Q: What are the two sequences?

A: The target, a tetratricopeptide repeat-containing protein from Caloramator quimbayensis: MSFSCFNLALKLNWKEKNKSISRDYIEERLSRLYIVLGEYDKAINLLIKYRNNKNYINNAAKSYIFRTLNLAEELKNVS

The starting antibody Fv, numbered sequentially along each chain: VH: EVQLQESGPSLVKPSQTLSLTCSVTGDSISRGRWSWIRKFPGNKLEYMGYIGLLGATYYHPSLKSRISITRDTSKNQHYLQLSSVTTEDTATYYCANGDGKYWGEGTLVTVSA VL: DIVLTQSPATLSVTPGDSVSLSCRASQSLGYSLHWYQQKSHESPRLLIKYAFDRVSGIPSRFSGSGSGTDFTLSINSVETEDFGMYFCQQSFSRPRTFGGGTKLEIK

Here is the predicted structure of the unmutated complex.
Amino acid sequence: MSFSCFNLALKLNWKEKNKSISRDYIEERLSRLYIVLGEYDKAINLLIKYRNNKNYINNAAKSYIFRTLNLAEELKNVS
Amino acid sequence: EVQLQESGPSLVKPSQTLSLTCSVTGDSISRGRWSWIRKFPGNKLEYMGYIGLLGATYYHPSLKSRISITRDTSKNQHYLQLSSVTTEDTATYYCANGDGKYWGEGTLVTVSA
Amino acid sequence: DIVLTQSPATLSVTPGDSVSLSCRASQSLGYSLHWYQQKSHESPRLLIKYAFDRVSGIPSRFSGSGSGTDFTLSINSVETEDFGMYFCQQSFSRPRTFGGGTKLEIK
Repeated sequence: MSFSCFNLALKLNWKEKNKSISRDYIEERLSRLYIVLGEYDKAINLLIKYRNNKNYINNAAKSYIFRTLNLAEELKNVS
Repeated sequence: EVQLQESGPSLVKPSQTLSLTCSVTGDSISRGRWSWIRKFPGNKLEYMGYIGLLGATYYHPSLKSRISITRDTSKNQHYLQLSSVTTEDTATYYCANGDGKYWGEGTLVTVSA
Repeated sequence: DIVLTQSPATLSVTPGDSVSLSCRASQSLGYSLHWYQQKSHESPRLLIKYAFDRVSGIPSRFSGSGSGTDFTLSINSVETEDFGMYFCQQSFSRPRTFGGGTKLEIK
């Protein structure tokens, strides 16, 4: 799945308010693609806001978002 | 606990090569990025470059023709060489890990005739 | 090169005061702005990464905010050990660059 498809999905999700696909899910998937490409700062920049208490996400989303964010930070630190 | 320590001469003559060693304990330098930063008189900081995964390097463009960062993973050390120094290279030199959490104590290098 | 402009250059305060230090970038950084403290004769110490993410072990009186081009480091109730230099640093674009620093000194 290309970056263009993910970016379009973010725009469509925002405009249509699609409840079955949330913004945090799309951002997490795009962050994974940045990790694969070695673009760790871009991956972190997508997800770091969810560490701020002002940005609610549910408990299930917290689990995979923080897992991906922590992975990006670890990979940046070691690469 | 990760610790870094710079070593090398404190006085270098113009036109010579400045050579510094960073000794790392508490982590393997084969993993991650290891950086050199310098602080000029007047509190100006400059990120000089780093060595990272598989020995790939990045250098500040203004230094690219004069700088070399290398490593010896068996000694857990990385090194800075800066050739053709002038008095403008007088600074405190620091080594650090890639995310900036761990820094050496710094070593003042004066370039003077 | 991305220029980081820190203001004010010097803050003179009494322990117990609360202060805010500004860092302004010449172009958007997203959240890729980090804050360091450097006391006399010490190495820099990372306080805040990615604008607001306080590093483990840093006291909660330090907090960061902002994104894009305008960033703030706040210190609530300054303690005597807080005096020294504060630098912002960006990792958004090569070369990585530092701001000129803000000196926090006792009044």

Q: Where is the site?

A: The light-chain loops meet a helical patch running from target D41 to N52, along with E73 and K76. The heavy-chain loops meet the target's tail, which ends in V78 and S79. Every structure and outcome here is predicted, and none is measured.

Q: Heavy-chain L53, in CDR-H2, rests against target S79. Is predicted binding enhanced by L53A?

A: Yes, enhanced. A53 lies against target V78, and their backbones hydrogen-bond. The smaller side chain probably lets the loop approach the tail. This becomes the working design.

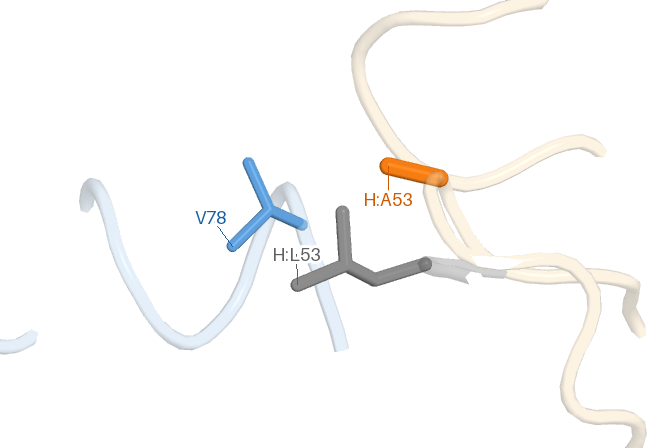
Heavy-chain L53A beside target V78, with the old binder overlaid on the new pose, the old side chain gray, the new one orange and the target blue. Dashes in these pictures mark polar contacts in a single prediction; the text goes by what most predictions agree on, which may be fewer bonds.

Q: Next come heavy-chain R33K and G52S. R33, in CDR-H1, bonds to the backbones of target K76 and N77, while G52 grazes V78 and S79. Is the design expected to keep, gain or lose binding?

A: Likely to keep it. K33 retains the K76 bond and S52 hardly engages, so little seems to change. Neither mutation is adopted.

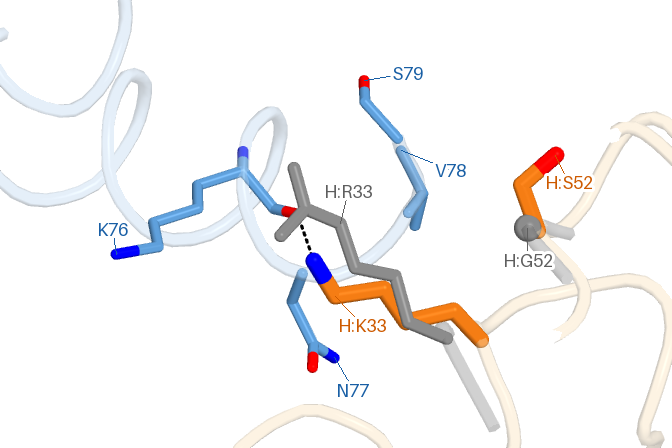
Heavy-chain R33K and G52S with target K76 to S79.

Q: Heavy-chain D99 has no stable contact, and light-chain F52, in CDR-L2, covers target I48, K49 and N52. Is predicted binding better after heavy-chain D99E with light-chain F52S, or not?

A: It is far worse, with no reliable pose, so both are dropped. Serine cannot cover a hydrophobic patch as phenylalanine does, a plausible cause, though the mutations are not separated.

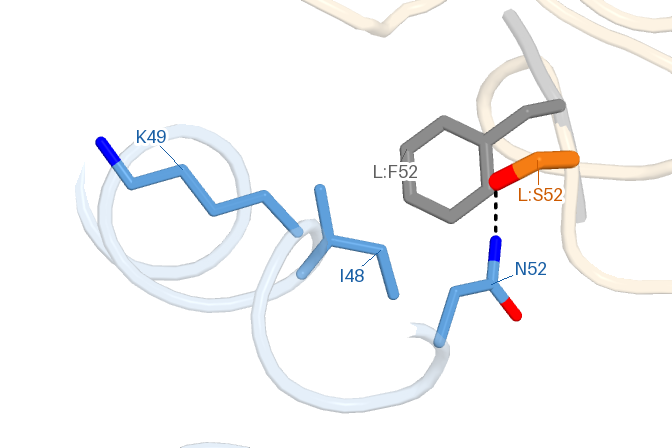
Light-chain F52S with target I48, K49 and N52.

Q: Heavy-chain A56 has no lasting contact, and light-chain R96, in CDR-L3, sits near target K76, also positive. How does heavy-chain A56G with light-chain R96Y compare with the working design in predicted affinity?

A: It outperforms it, and both carry forward. Y96 packs against and hydrogen-bonds to target D41, while G56 only brushes S79. Relief of charge repulsion may help, although contacts shift elsewhere too.

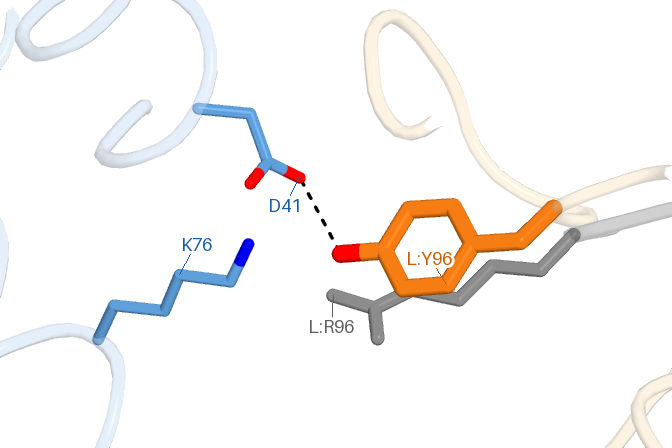
Light-chain R96Y with target D41 and K76.

Q: Heavy-chain R33 and A53 both bond to the tail's backbone. Is computed binding enhanced by R33D with A53K?

A: No, diminished, and the working design stands. The pose moves, D33 loses steady contact, and K53 bonds to the backbone of target L75 instead. Aspartate's side chain cannot donate a hydrogen bond to a backbone carbonyl, which may weaken the hold.

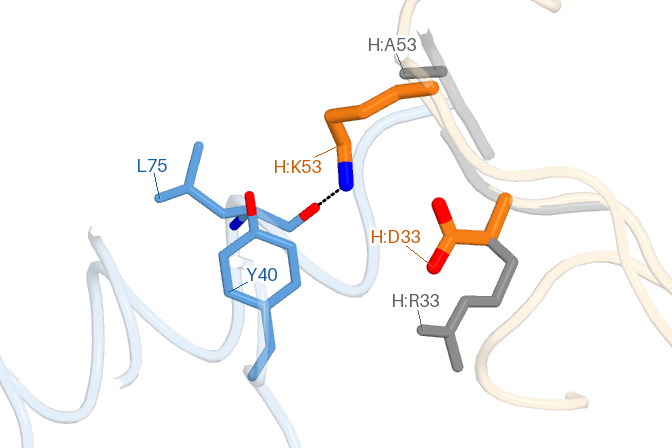
Heavy-chain A53K and R33D with target Y40 and L75, the old binder overlaid on the new pose.

Q: Heavy-chain R33 holds target K76 and N77, and light-chain F92 leans on N45. Should heavy-chain R33K with light-chain F92L keep, gain or lose binding?

A: It is predicted to keep it. K33 preserves the backbone bonds and reaches target S79, while L92 only skims D41 and N45. Gains and losses seem to cancel, and the working design is unchanged.

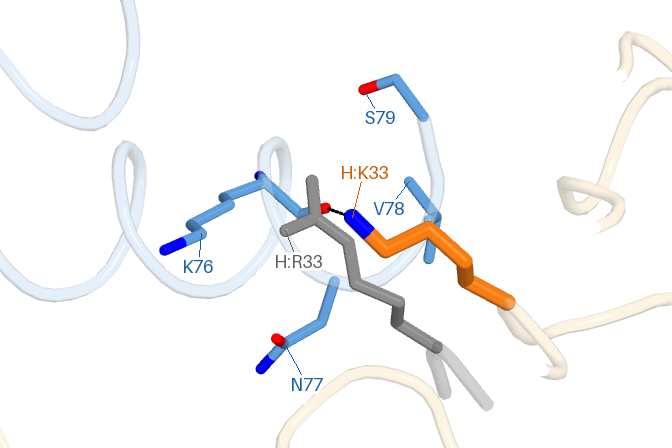
Heavy-chain R33K with target K76 to S79.

Q: Now heavy-chain G32E, R33K and G52S join light-chain F92L. G32 and G52 graze the tail, R33 bonds to it, and F92 touches target N45. Is predicted binding better, or not?

A: Better, yes, and all four are adopted. E32 hydrogen-bonds to target N77, and K33 and S52 pack against S79. The other mutations were neutral in pairs, which points toward G32E, but the combination may matter.

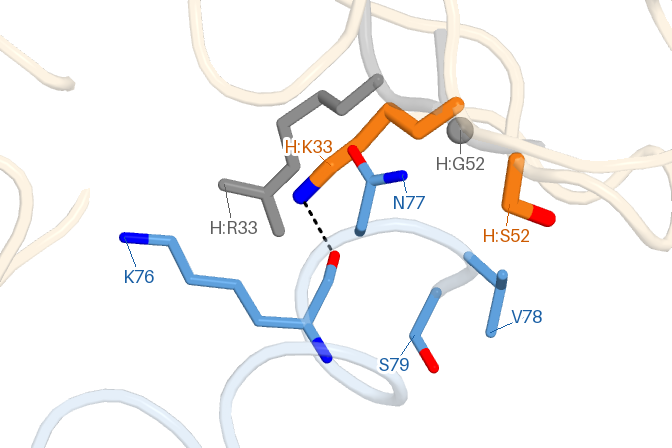
Heavy-chain R33K and G52S with target K76 to S79.

Q: In the light chain, S32 bonds to target D41 and N45, framework K49 pairs with E73, F52 covers the I48 patch, and L92 scarcely touches. How does a design with S32R, K49R, F52K and L92S compare in predicted affinity?

A: It falls far short, finds no convincing pose and is discarded. Added positive charge may suit a surface bearing target K42, K49 and R51 poorly, and the F52 ring is gone again.

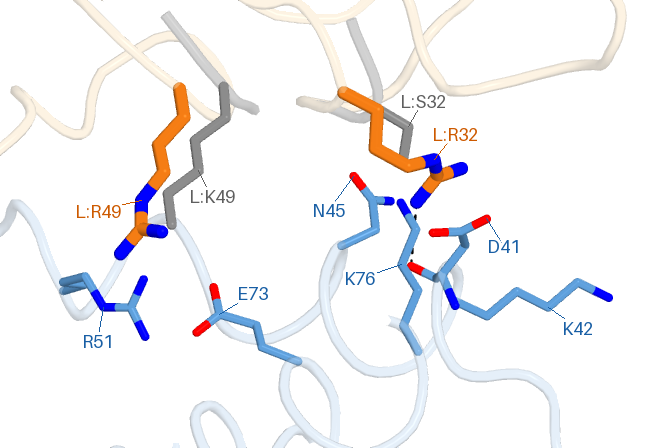
Light-chain S32R and K49R with target D41, K42, N45, R51, E73 and K76.

Q: Heavy-chain E32, K33, S52 and A53 line target K76 to S79. Is modelled binding enhanced by reverting them through E32G, K33R, S52G and A53L?

A: No, diminished, so the reversions are dropped. L53 still touches target V78 and S79, but the group's hydrogen bonds to the tail disappear. Leucine's bulk may hold the backbones apart.

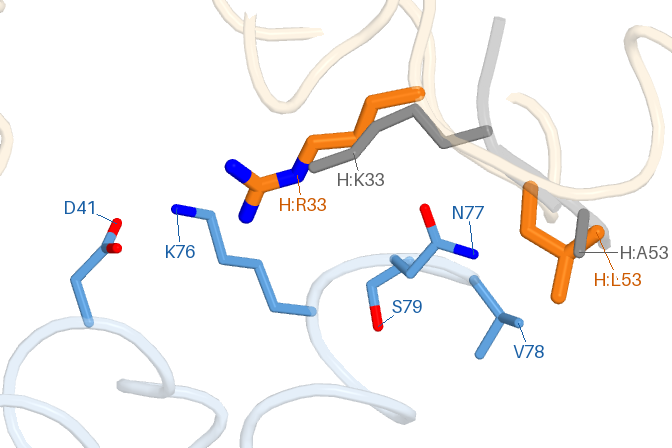
Heavy-chain K33R and A53L with target D41 and K76 to S79.

Q: Heavy-chain G98, in CDR-H3, grazes target N77, and light-chain S91 bonds to D41 and K76. Is heavy-chain G98W with light-chain S91Y expected to keep, gain or lose binding?

A: Likely to lose binding, so neither stays. W98 gains contact with target K76 and N77, but Y91 offers only a backbone bond to K76, and light-chain S32 also releases D41. The rings may crowd a spot that suits small polar residues.

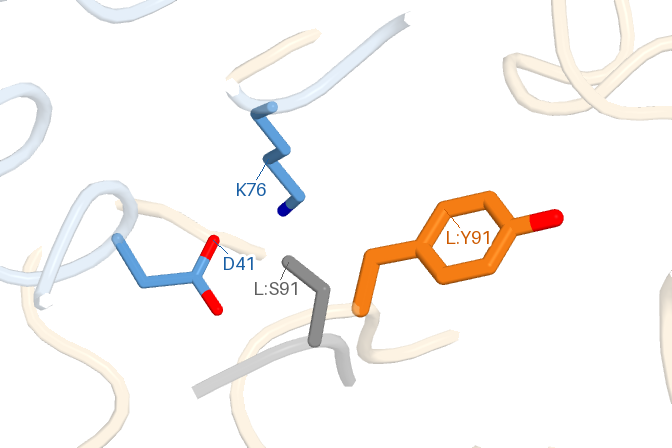
Light-chain S91Y with target D41 and K76.

Q: Heavy-chain K33 grips the tail and D99 brushes target N77. Light-chain F52 covers the I48 patch and L92 skims D41 and N45. Is predicted binding better after heavy-chain K33W and D99N with light-chain F52L and L92G, or not?

A: It is much worse, without a dependable pose, and none is kept. Losing the lysine's bonding or the phenylalanine's flat face could each be responsible.

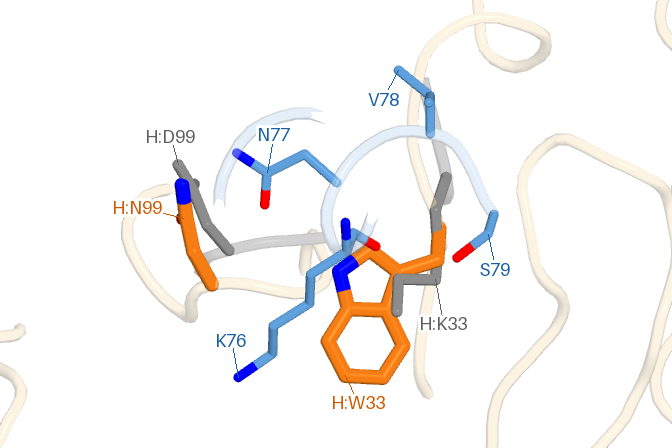
Heavy-chain K33W and D99N with target K76 to S79.

Q: Heavy-chain K33 bonds to target K76 and N77, and light-chain Y31, in CDR-L1, lies across I48 and K49. How does heavy-chain K33R with light-chain Y31R compare in computed affinity?

A: It falls far below the working design, which stands. Both positions keep their backbone bonds, but packing around target I48 and K49 thins, and the salt bridge to E73 breaks. Arginine and lysine seemed interchangeable at heavy-chain 33 earlier, so suspicion falls on Y31R, which brings positive charge toward target K49.

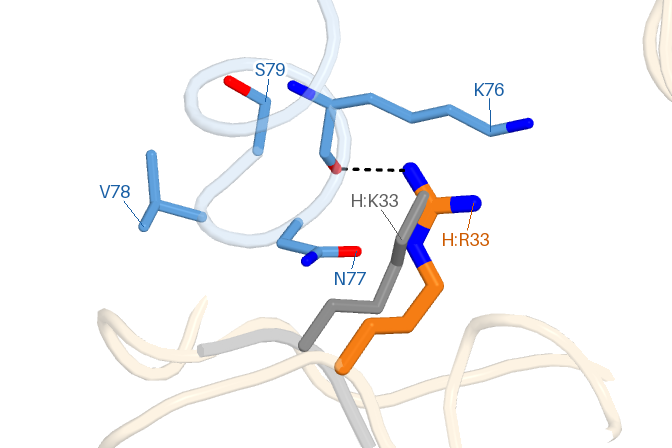
Heavy-chain K33R with target K76 to S79.

Q: Heavy-chain A53 sits against target V78. Light-chain Y50 bonds to D41 and K76 and covers I44 and I48. Is predicted binding enhanced by heavy-chain A53Y with light-chain Y50E?

A: No, greatly diminished. No trustworthy pose emerges, and both are dropped. Glutamate would face acidic D41 and leave the isoleucines uncovered, while tyrosine may be too large beside V78.

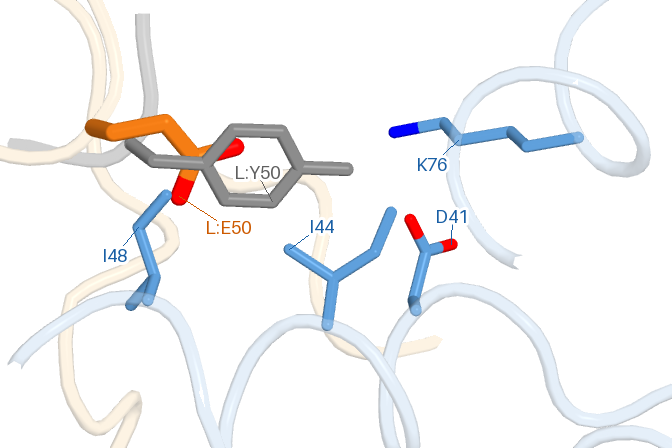
Light-chain Y50E with target D41, I44, I48 and K76.

Q: Heavy-chain D99 grazes target N77. Light-chain D53 forms a salt bridge with R51 but lies near acidic E73. Should heavy-chain D99S with light-chain D53V keep, gain or lose binding?

A: It is predicted to gain, and both carry forward. V53 packs against target I48, while S99 remains peripheral. Hydrophobic contact and less repulsion from E73 may outweigh the lost salt bridge.

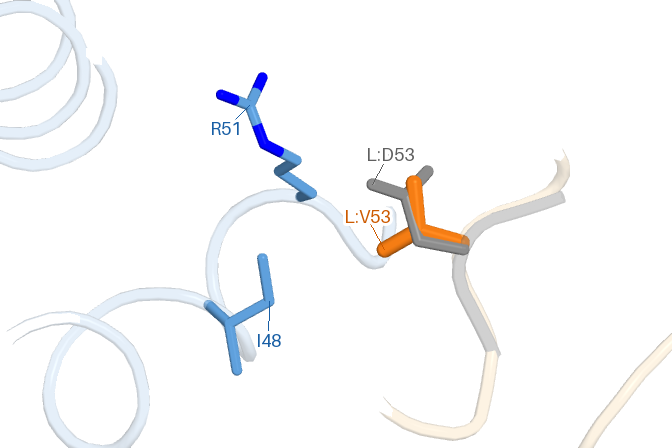
Light-chain D53V with target I48 and R51.

Q: Heavy-chain E32 now only brushes target N77 and V78, and G100 has no stable contact. Is predicted binding better after heavy-chain E32W with G100Q, or not?

A: Better, yes, and both are adopted. W32 spreads across target E74, N77 and V78, while Q100 makes no steady contact. The broad indole ring is the likelier contributor, though it is not tested alone.

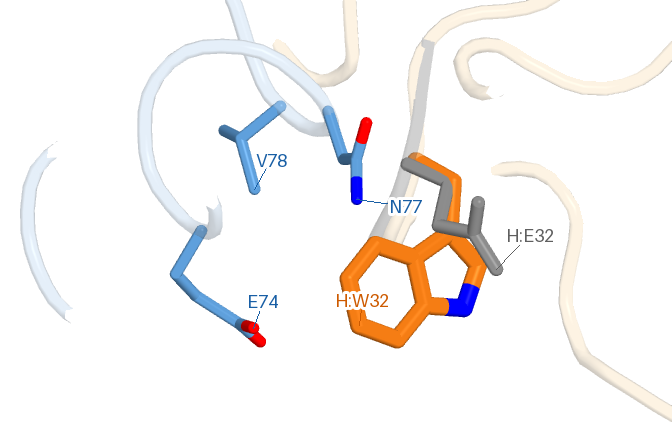
Heavy-chain E32W with target E74, N77 and V78.

Q: Which design is best overall?

A: This last one, predicted to bind far better than the start, with a confidently modelled interface. It carries heavy-chain G32W, R33K, G52S, L53A, A56G, D99S and G100Q, and light-chain D53V, F92L and R96Y.

Its sequence: VH: EVQLQESGPSLVKPSQTLSLTCSVTGDSISRWKWSWIRKFPGNKLEYMGYISALGGTYYHPSLKSRISITRDTSKNQHYLQLSSVTTEDTATYYCANGSQKYWGEGTLVTVSA VL: DIVLTQSPATLSVTPGDSVSLSCRASQSLGYSLHWYQQKSHESPRLLIKYAFVRVSGIPSRFSGSGSGTDFTLSINSVETEDFGMYFCQQSLSRPYTFGGGTKLEIK

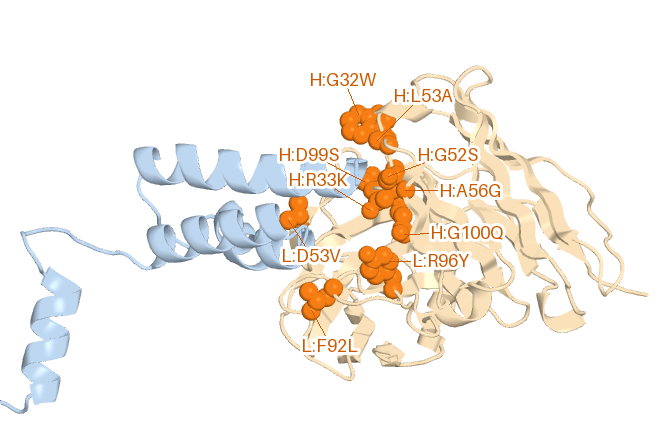
The final complex, with the target pale blue, the binder pale orange and side chains that differ from the start as orange spheres.

Q: What does this target want from a binder?

A: The predictions favor covering target I48 and its neighbors with aromatic light-chain Y31, Y50 and F52, plus hydrophobic V53. Small polar light-chain S32 and S91 supply hydrogen bonds around target D41, and light-chain K49 pairs with E73. Along the tail, they favor a broad ring at heavy-chain 32, a long hydrogen-bond donor such as lysine at 33, and alanine at 53, letting the backbones meet.

They disfavor replacing those light-chain aromatics, adding positive charge near the target's lysines, and bulk at heavy-chain 53 or light-chain 91, though most of these warnings rest on mutations made together.